# Designing an antibody against a cytidyltransferase-like protein

The target is a cytidyltransferase-like domain-containing protein from Bdelloidea.

Target sequence: MHSESTTDLSNLHFNLNSNIGDRDNVVLIMTGALNPIHRGHISIMIKTREHLERVNNFNVIAGYISPTHDDYVRRKLKNELILGRHRIEMCRRAIDEARQQHWLSIDKAECVGKLTFSPIH

Starting antibody Fv, with each chain numbered sequentially: VH: EVQLVESGGDLVKPGGSLKLSCAASRFTFSDYAMSWVRQTPDKRLEWVATIVGIDSYTYYPDSVKGRFTISRDNAKNTLYLQMSSLRSEDTAMYYCARHEYRSLYYWGQGTSVTVSS VL: DVVMTQTPLSLPVSLGDQASISCRSSQSLPQSYGGTYLHWYLQKPGQSPKVLMYKASNRASGVSDRFSGSGSGTDFTLKISRVEAEDLGVYFCSQILNRSATFGAGTKLELK

Folding the sequences together gives this model.
Amino acid sequence: MHSESTTDLSNLHFNLNSNIGDRDNVVLIMTGALNPIHRGHISIMIKTREHLERVNNFNVIAGYISPTHDDYVRRKLKNELILGRHRIEMCRRAIDEARQQHWLSIDKAECVGKLTFSPIH
Amino acid sequence: EVQLVESGGDLVKPGGSLKLSCAASRFTFSDYAMSWVRQTPDKRLEWVATIVGIDSYTYYPDSVKGRFTISRDNAKNTLYLQMSSLRSEDTAMYYCARHEYRSLYYWGQGTSVTVSS
Amino acid sequence: DVVMTQTPLSLPVSLGDQASISCRSSQSLPQSYGGTYLHWYLQKPGQSPKVLMYKASNRASGVSDRFSGSGSGTDFTLKISRVEAEDLGVYFCSQILNRSATFGAGTKLELK
Repeated sequence: MHSESTTDLSNLHFNLNSNIGDRDNVVLIMTGALNPIHRGHISIMIKTREHLERVNNFNVIAGYISPTHDDYVRRKLKNELILGRHRIEMCRRAIDEARQQHWLSIDKAECVGKLTFSPIH
Repeated sequence: EVQLVESGGDLVKPGGSLKLSCAASRFTFSDYAMSWVRQTPDKRLEWVATIVGIDSYTYYPDSVKGRFTISRDNAKNTLYLQMSSLRSEDTAMYYCARHEYRSLYYWGQGTSVTVSS
Repeated sequence: DVVMTQTPLSLPVSLGDQASISCRSSQSLPQSYGGTYLHWYLQKPGQSPKVLMYKASNRASGVSDRFSGSGSGTDFTLKISRVEAEDLGVYFCSQILNRSATFGAGTKLELK
């Protein structure tokens, strides 16, 4: 069960439906506190996409930046916590400032982990 | 090969309404983003609307937002454009197009809409 | 919105000439491994537009190797090595950024 709203899949669907081709489609996911997000986080997403497309011949159709739930971040970072709704807004602004909104989105579903990718069919 | 056939173009008065159809065949329609593009009498091309496979994701330029509605019936392999509050500047040849490579890769033959008093 | 500017708007040629058409975008266009998402269309007289090139430099199926495309960022070029009669018509460049498609005004390739 999501703790808030559903994940915005509009980038995934548009890029999947608008660029089918014959390459394997993948989704790139970055998770973490993102308290707050930095330019380095966006740069890692861009560089990872470029690597996957060039070296592995994948079609990266979407990337998701997923800030973790406040309770997890509070336990880890204590009084340096930025509340989730503010961290989400900072992520949205960072994506827009980097001009990556055509493929990067915020995933509001709570998750734990590291930078990953997943093939889809 | 991909086949797209537009229909429903007509002569209408300003303020009127019209619904265009695009019959799609020879591909899995529900997998593809579809668009309407119009060519005005001066031969310029103008994007009008896009719909992805999920009906909740539609996109419009400001020039038609609120007046035009793109929709699809995946069971009937048909794309629609509902036009209302038509203006003389909406006069154009209307094409449906299927996306590929983030481009409007396949085009139909068009259906003509004239908005005139 | 991304504005696409084509030059020239009219290009008179003789058959056998080399032809070159320029397209400039008001914003840098995104790249992927397979190229920049900038596309070329040809509309022959009495026909609908048809894709000619996709992702700047990739020829659509059935397009002669006389056509080549290049460019990145904001500046793109379409070249025809030897113009033939079937190449005559109007050439459009386009892009789809942020789900918004925009087109150049067109370049009419016509006989002198």

Every structure here was computed, and every binding outcome is a prediction drawn from those modeled complexes, not a measurement.

## The CDR3 loops

The first variant paired heavy E100Q with light R99F. The glutamate had rested on target I20 and hydrogen-bonded to its backbone, while the arginine lay across target S10, N11 and F14, bonding to the first two. The variant ranked about level with the start and was set aside. Glutamine kept the backbone bond and reached target N19, whereas phenylalanine kept the packing but made no hydrogen bonds. A gain and a loss may have canceled.

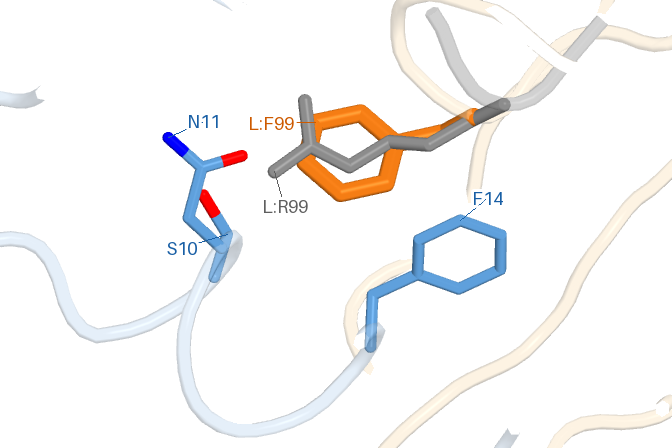
Light R99F beside target S10, N11 and F14, with the old side chain gray, the new one orange and the target's residues blue. The close-ups each come from a single predicted structure, whose polar contacts are dashed; the text goes by what most predictions agree on, which may be fewer bonds.

Next came heavy Y101A and light N98T. The tyrosine had made a backbone-to-backbone hydrogen bond with target S18, and the asparagine grazed target Q101 and H102. By the model, this pair was less likely to bind. No reliable pose emerged, leaving the cause unclear.

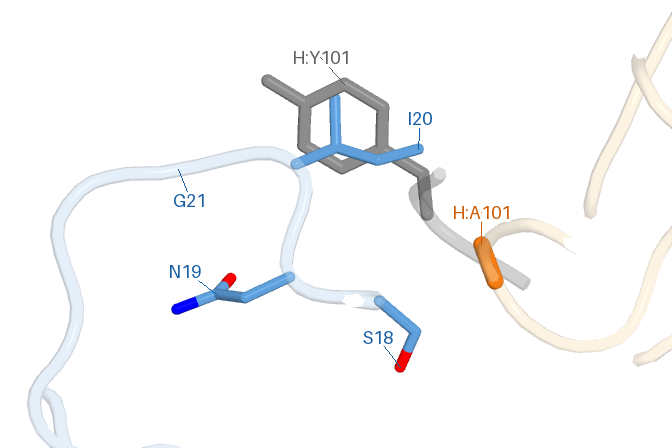
Heavy Y101A near target S18, N19 and I20.

Heavy H99Q and heavy R102T changed two residues that bonded to target S18. The histidine also pressed against target F14, and the arginine sat near target R49. The result was inferior by the score. The model could not place it confidently, though disturbing two partners of one serine may have been too much.

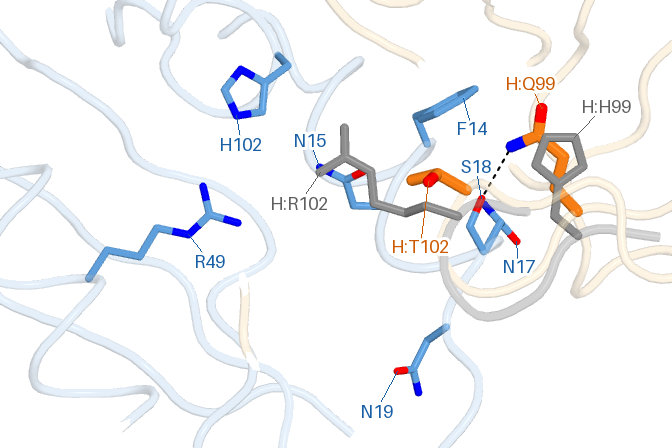
Heavy R102T and H99Q near target F14, S18 and R49.

Heavy E100R and light R99L revisited the residues facing target I20 and the target's S10, N11 and F14 patch. This variant ranked worse, again without a dependable pose. Since phenylalanine had been tolerated at light 99, losing that arginine seems an incomplete explanation.

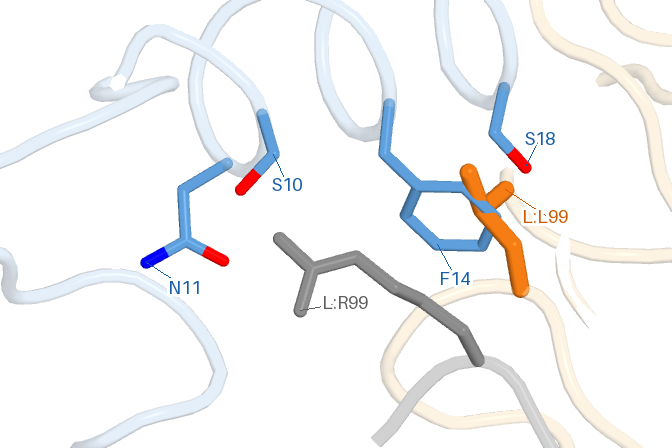
Light R99L, laid onto the earlier design's pose, with target S10, N11 and F14.

## The rim at target S10 and H102

Heavy Y57I and light P30Q replaced residues resting on target S10 and target H102, respectively. Predicted binding was essentially unchanged, and the start remained the working design. Isoleucine still touched the serine, but glutamine found no steady partner. Contacts grew around target L16 to S18 while hydrogen bonds to target S10 and I20 disappeared, perhaps an even trade.

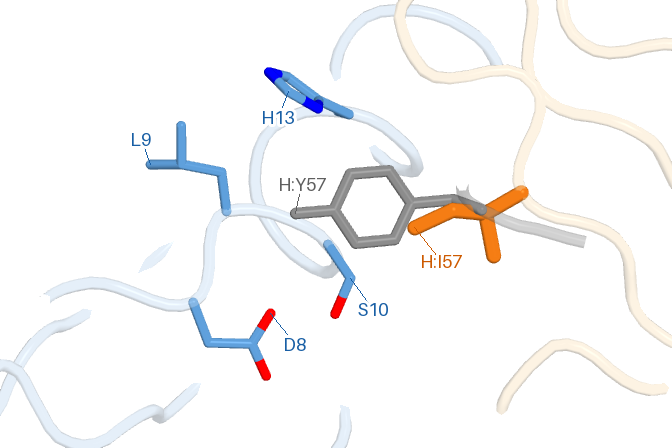
Heavy Y57I beside target L9, S10 and H13.

## Around target S18 and F14

Heavy R102H was tried alone. The arginine had bonded backbone to backbone with target S18, holding its positive charge close to that of target R49. The variant was expected to be a stronger binder and became the working design. Histidine kept the backbone bond, added another hydrogen bond to target S18 and nestled against target N15 and N19, although heavy H99 lost its own bond to the serine. A shorter, mostly neutral side chain probably fit this polar spot while easing the repulsion.

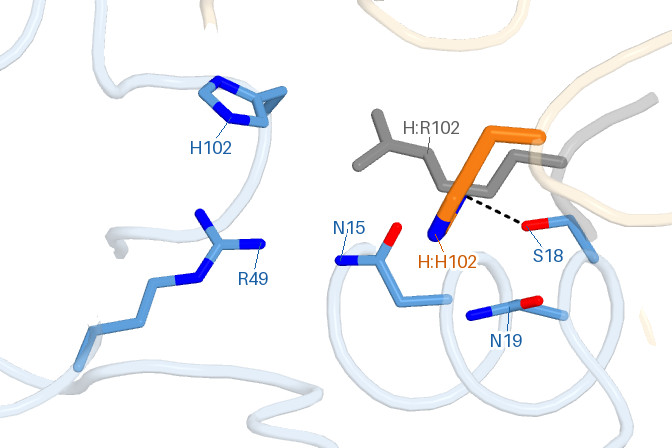
Heavy R102H among target N15, S18, N19 and R49.

Heavy Y101H and light R99K followed, altering a backbone partner of target S18 and the arginine spanning target S10, N11 and F14. The pair ranked better, and both swaps were carried forward. Histidine preserved the backbone bond. Lysine covered the same three residues and bonded to target N11, while heavy Y59 picked up a hydrogen bond to target S10. The slimmer lysine may have let the partners settle differently, but neither swap was tested alone.

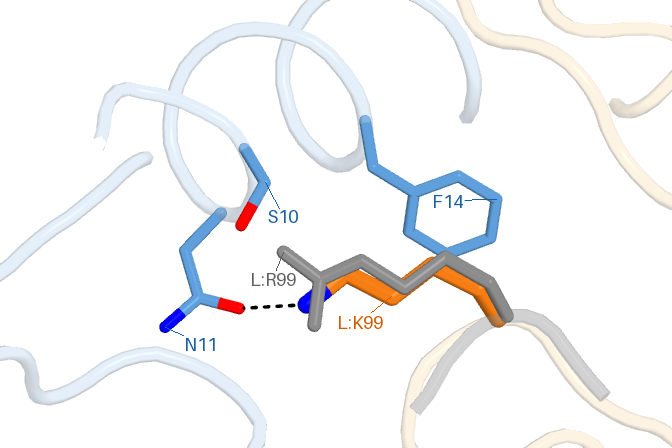
Light R99K against target S10, N11 and F14.

## Target N17, I20 and the flanking tyrosines

Heavy Y32R replaced a ring that lay against target I20. The model judged it less likely to bind than the working design. Arginine still touched that isoleucine, but despite gains elsewhere, heavy A33 and G53 lost interactions with target N17, and heavy I54 slipped off target H13. A flexible, charged chain probably supported these loops less well than a ring.

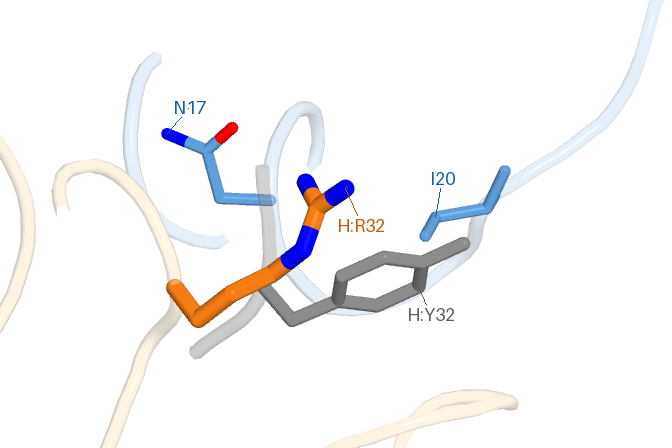
Heavy Y32R near target N17 and I20.

Heavy Y32F changed the same neighbor of target I20, together with heavy H101Y, which restored the original residue opposite target S18. The score could hardly separate this variant from the working design, so it was not adopted. Both contacts survived. The hydroxyl at heavy 32 thus looked dispensable, and either ring seemed acceptable at heavy 101.

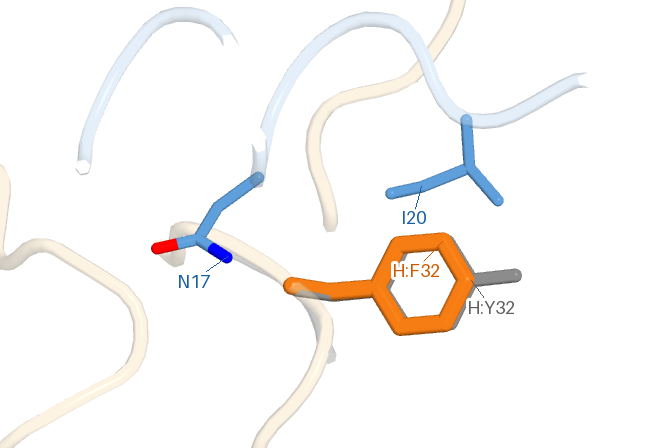
Heavy Y32F near target N17 and I20.

Heavy D31G came with light Y37V. The aspartate had bonded through its backbone to target N17, and the tyrosine only brushed target R49 and H102. A weaker binder was predicted. Glycine retained the bond, while valine made no lasting contact. Lost bulk at light 37 or extra flexibility at heavy 31 could have been responsible.

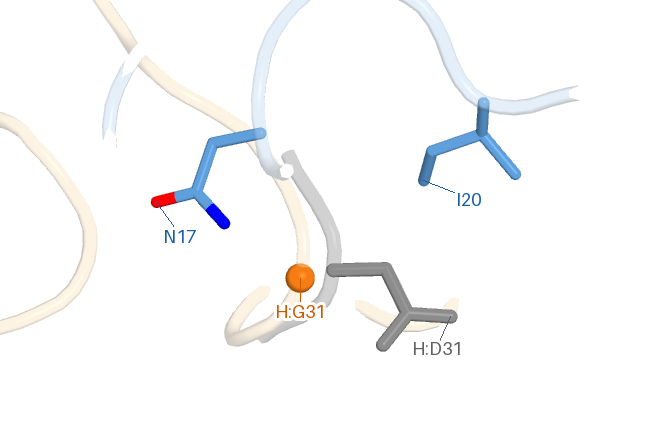
Heavy D31G near target N17 and I20.

Heavy Y59L and light Y37N removed two tyrosines, one hydrogen-bonded to target S10 and the other skimming target R49 and H102. This variant ranked far worse. Neither replacement held steady contact with the target. Both variants that shrank light Y37 had now fared poorly, hinting that it mattered more than its faint contacts suggested, though each carried a second swap.

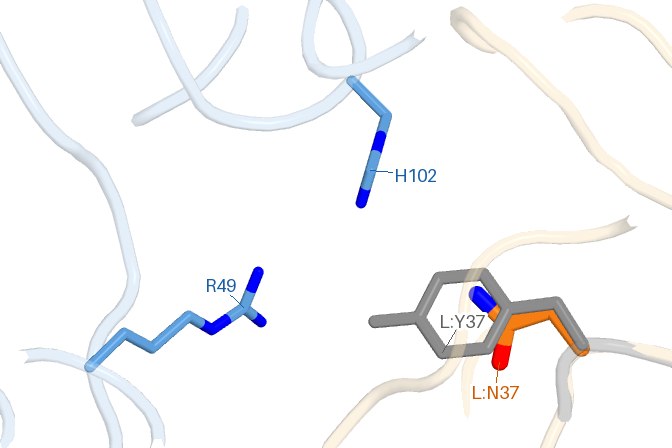
Light Y37N near target R49 and H102.

## The CDR3 loops at target I20 and F14

Heavy E100Q returned, this time with light I96L. In the working design, the glutamate only just reached target S18, N19 and I20, and the isoleucine scarcely met target F14. The combination was superior by the score and became the working design. Glutamine packed against target N19 and I20 and bonded to the latter's backbone, while leucine settled onto target F14. Firming up two loose contacts plausibly helped, though the credit cannot be divided.

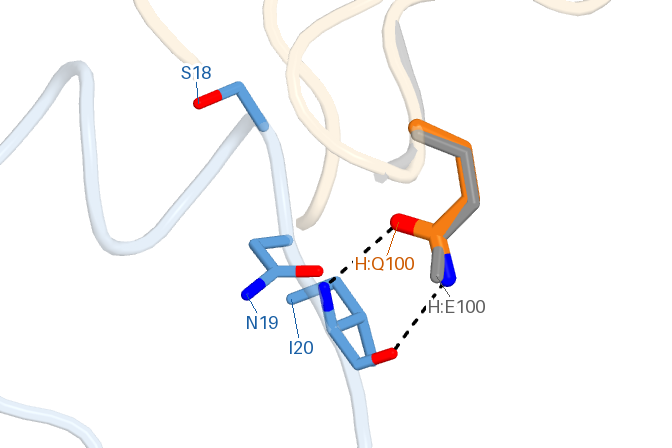
Heavy E100Q beside target S18, N19 and I20.

## Close quarters at target N17 and S18

Heavy A33T was combined with light L97E. The alanine had fitted against target F14 and N17, sharing a backbone bond with the latter, and the leucine leaned on target H102. The pair was less likely to bind, by the model. Threonine kept those contacts and added a bond to target S18, but heavy H102 lost one there, and heavy T50 left target F14. Glutamate hardly reached target H102. Crowding at the center or poorer packing at the edge might explain the decline.

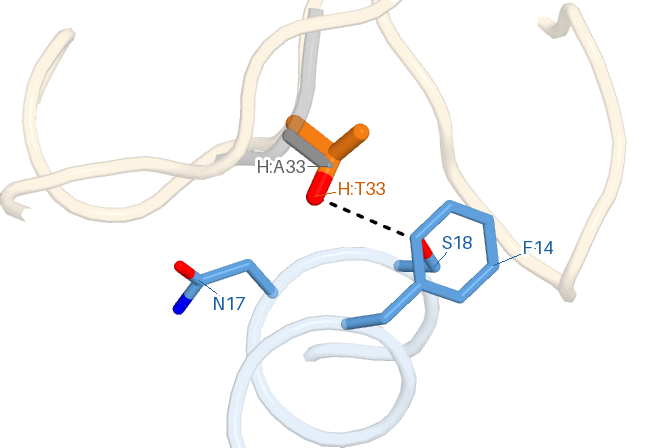
Heavy A33T among target F14, N17 and S18.

Heavy H102P replaced the histidine that hydrogen-bonded to target S18 and N19. It ranked worse. Proline touched target F14 but made none of those bonds. With no backbone NH and no polar side chain, it was probably ill suited to this spot.

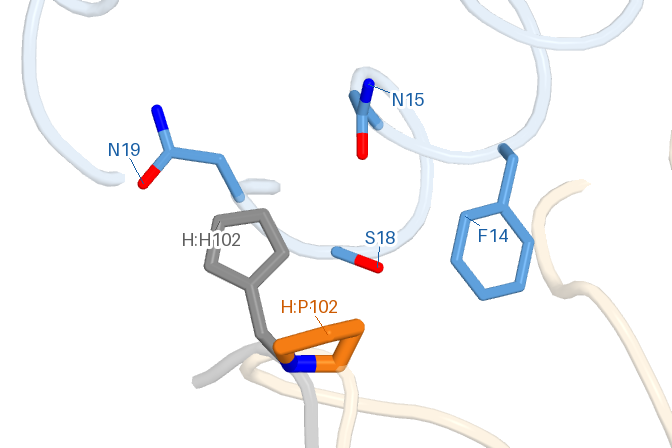
Heavy H102P near target F14, S18 and N19.

Heavy G53T added a side chain where glycine had bonded to target N17 through its backbone. The variant was expected to bind more weakly. Threonine kept that bond and gained both packing and another bond there, yet heavy Y59 and H102 lost hydrogen bonds to target S10 and S18. The added bulk may have nudged the whole interface out of position.

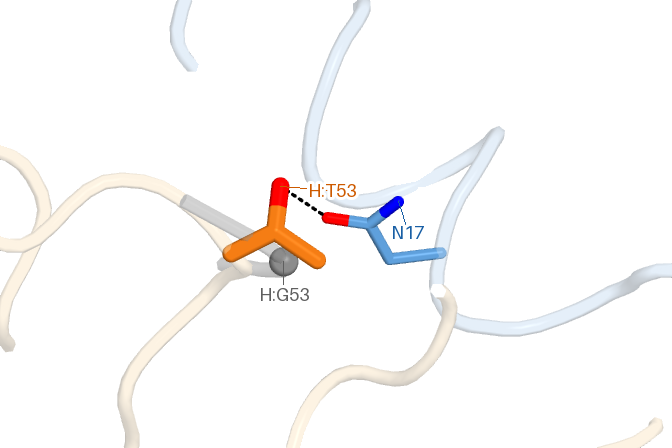
Heavy G53T beside target N17.

## The edges at target H13 and H102

Heavy I54T and light L97F changed residues that packed against target H13 and target H102, respectively. The ranking hardly moved, and the working design stood. Threonine lost its hold, while phenylalanine spread across target R99, Q101 and H102, possibly compensating. Heavy Y59 and H102 again lost bonds to target S10 and S18, so those losses alone did not reliably signal a poorer prediction.

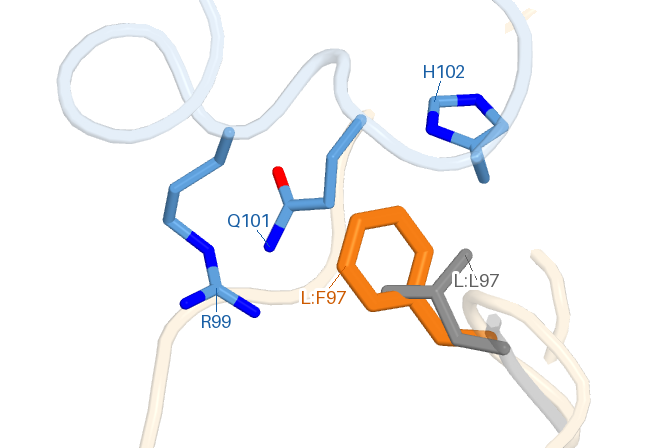
Light L97F against target R99, Q101 and H102.

## What the target wants

The best design carried heavy E100Q, Y101H and R102H with light I96L and R99K. It ranked far better than the start, with moderate confidence in its modeled interface.

Final sequence: VH: EVQLVESGGDLVKPGGSLKLSCAASRFTFSDYAMSWVRQTPDKRLEWVATIVGIDSYTYYPDSVKGRFTISRDNAKNTLYLQMSSLRSEDTAMYYCARHQHHSLYYWGQGTSVTVSS VL: DVVMTQTPLSLPVSLGDQASISCRSSQSLPQSYGGTYLHWYLQKPGQSPKVLMYKASNRASGVSDRFSGSGSGTDFTLKISRVEAEDLGVYFCSQLLNKSATFGAGTKLELK

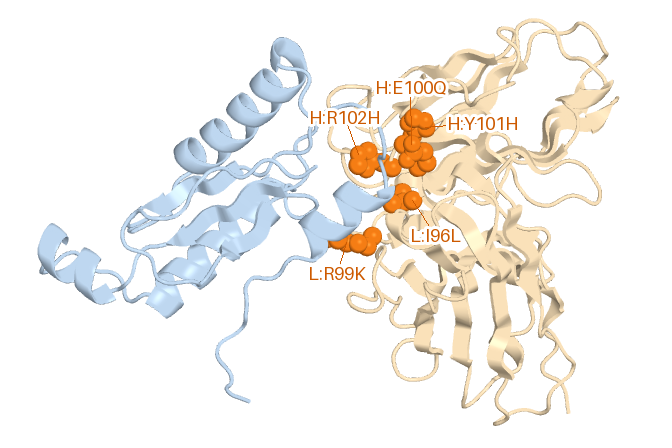
The final complex, with the target pale blue, the binder pale orange and the side chains that differ from the start as orange spheres.

The predictions favor a binder anchored on target N17 and S18 by backbone hydrogen bonds, from heavy 31, 33 and 53 to the asparagine and from heavy 101 and 102 to the serine. Small residues suit this region, glycine at heavy 53 and probably alanine at heavy 33. Histidine at heavy 102 has the clearest support, having outranked both arginine and proline in single swaps.

Target F14 and I20 appear to want close packing. Heavy V52, heavy H99 and light L96 help surround the former, while an aromatic ring at heavy 32 and glutamine at heavy 100 meet the latter. Lysine at light 99 suits the target's S10, N11 and F14 patch, although it arrived in a pair, as did light L96 and heavy Q100. The tyrosines at heavy 59 and light 37 look worth keeping, as does a hydrophobic residue at light 97.

The predictions argue against positive charge at heavy 102 near target R49, proline in that same position, arginine at heavy 32, and extra bulk beside target N17, even when it brings a new hydrogen bond.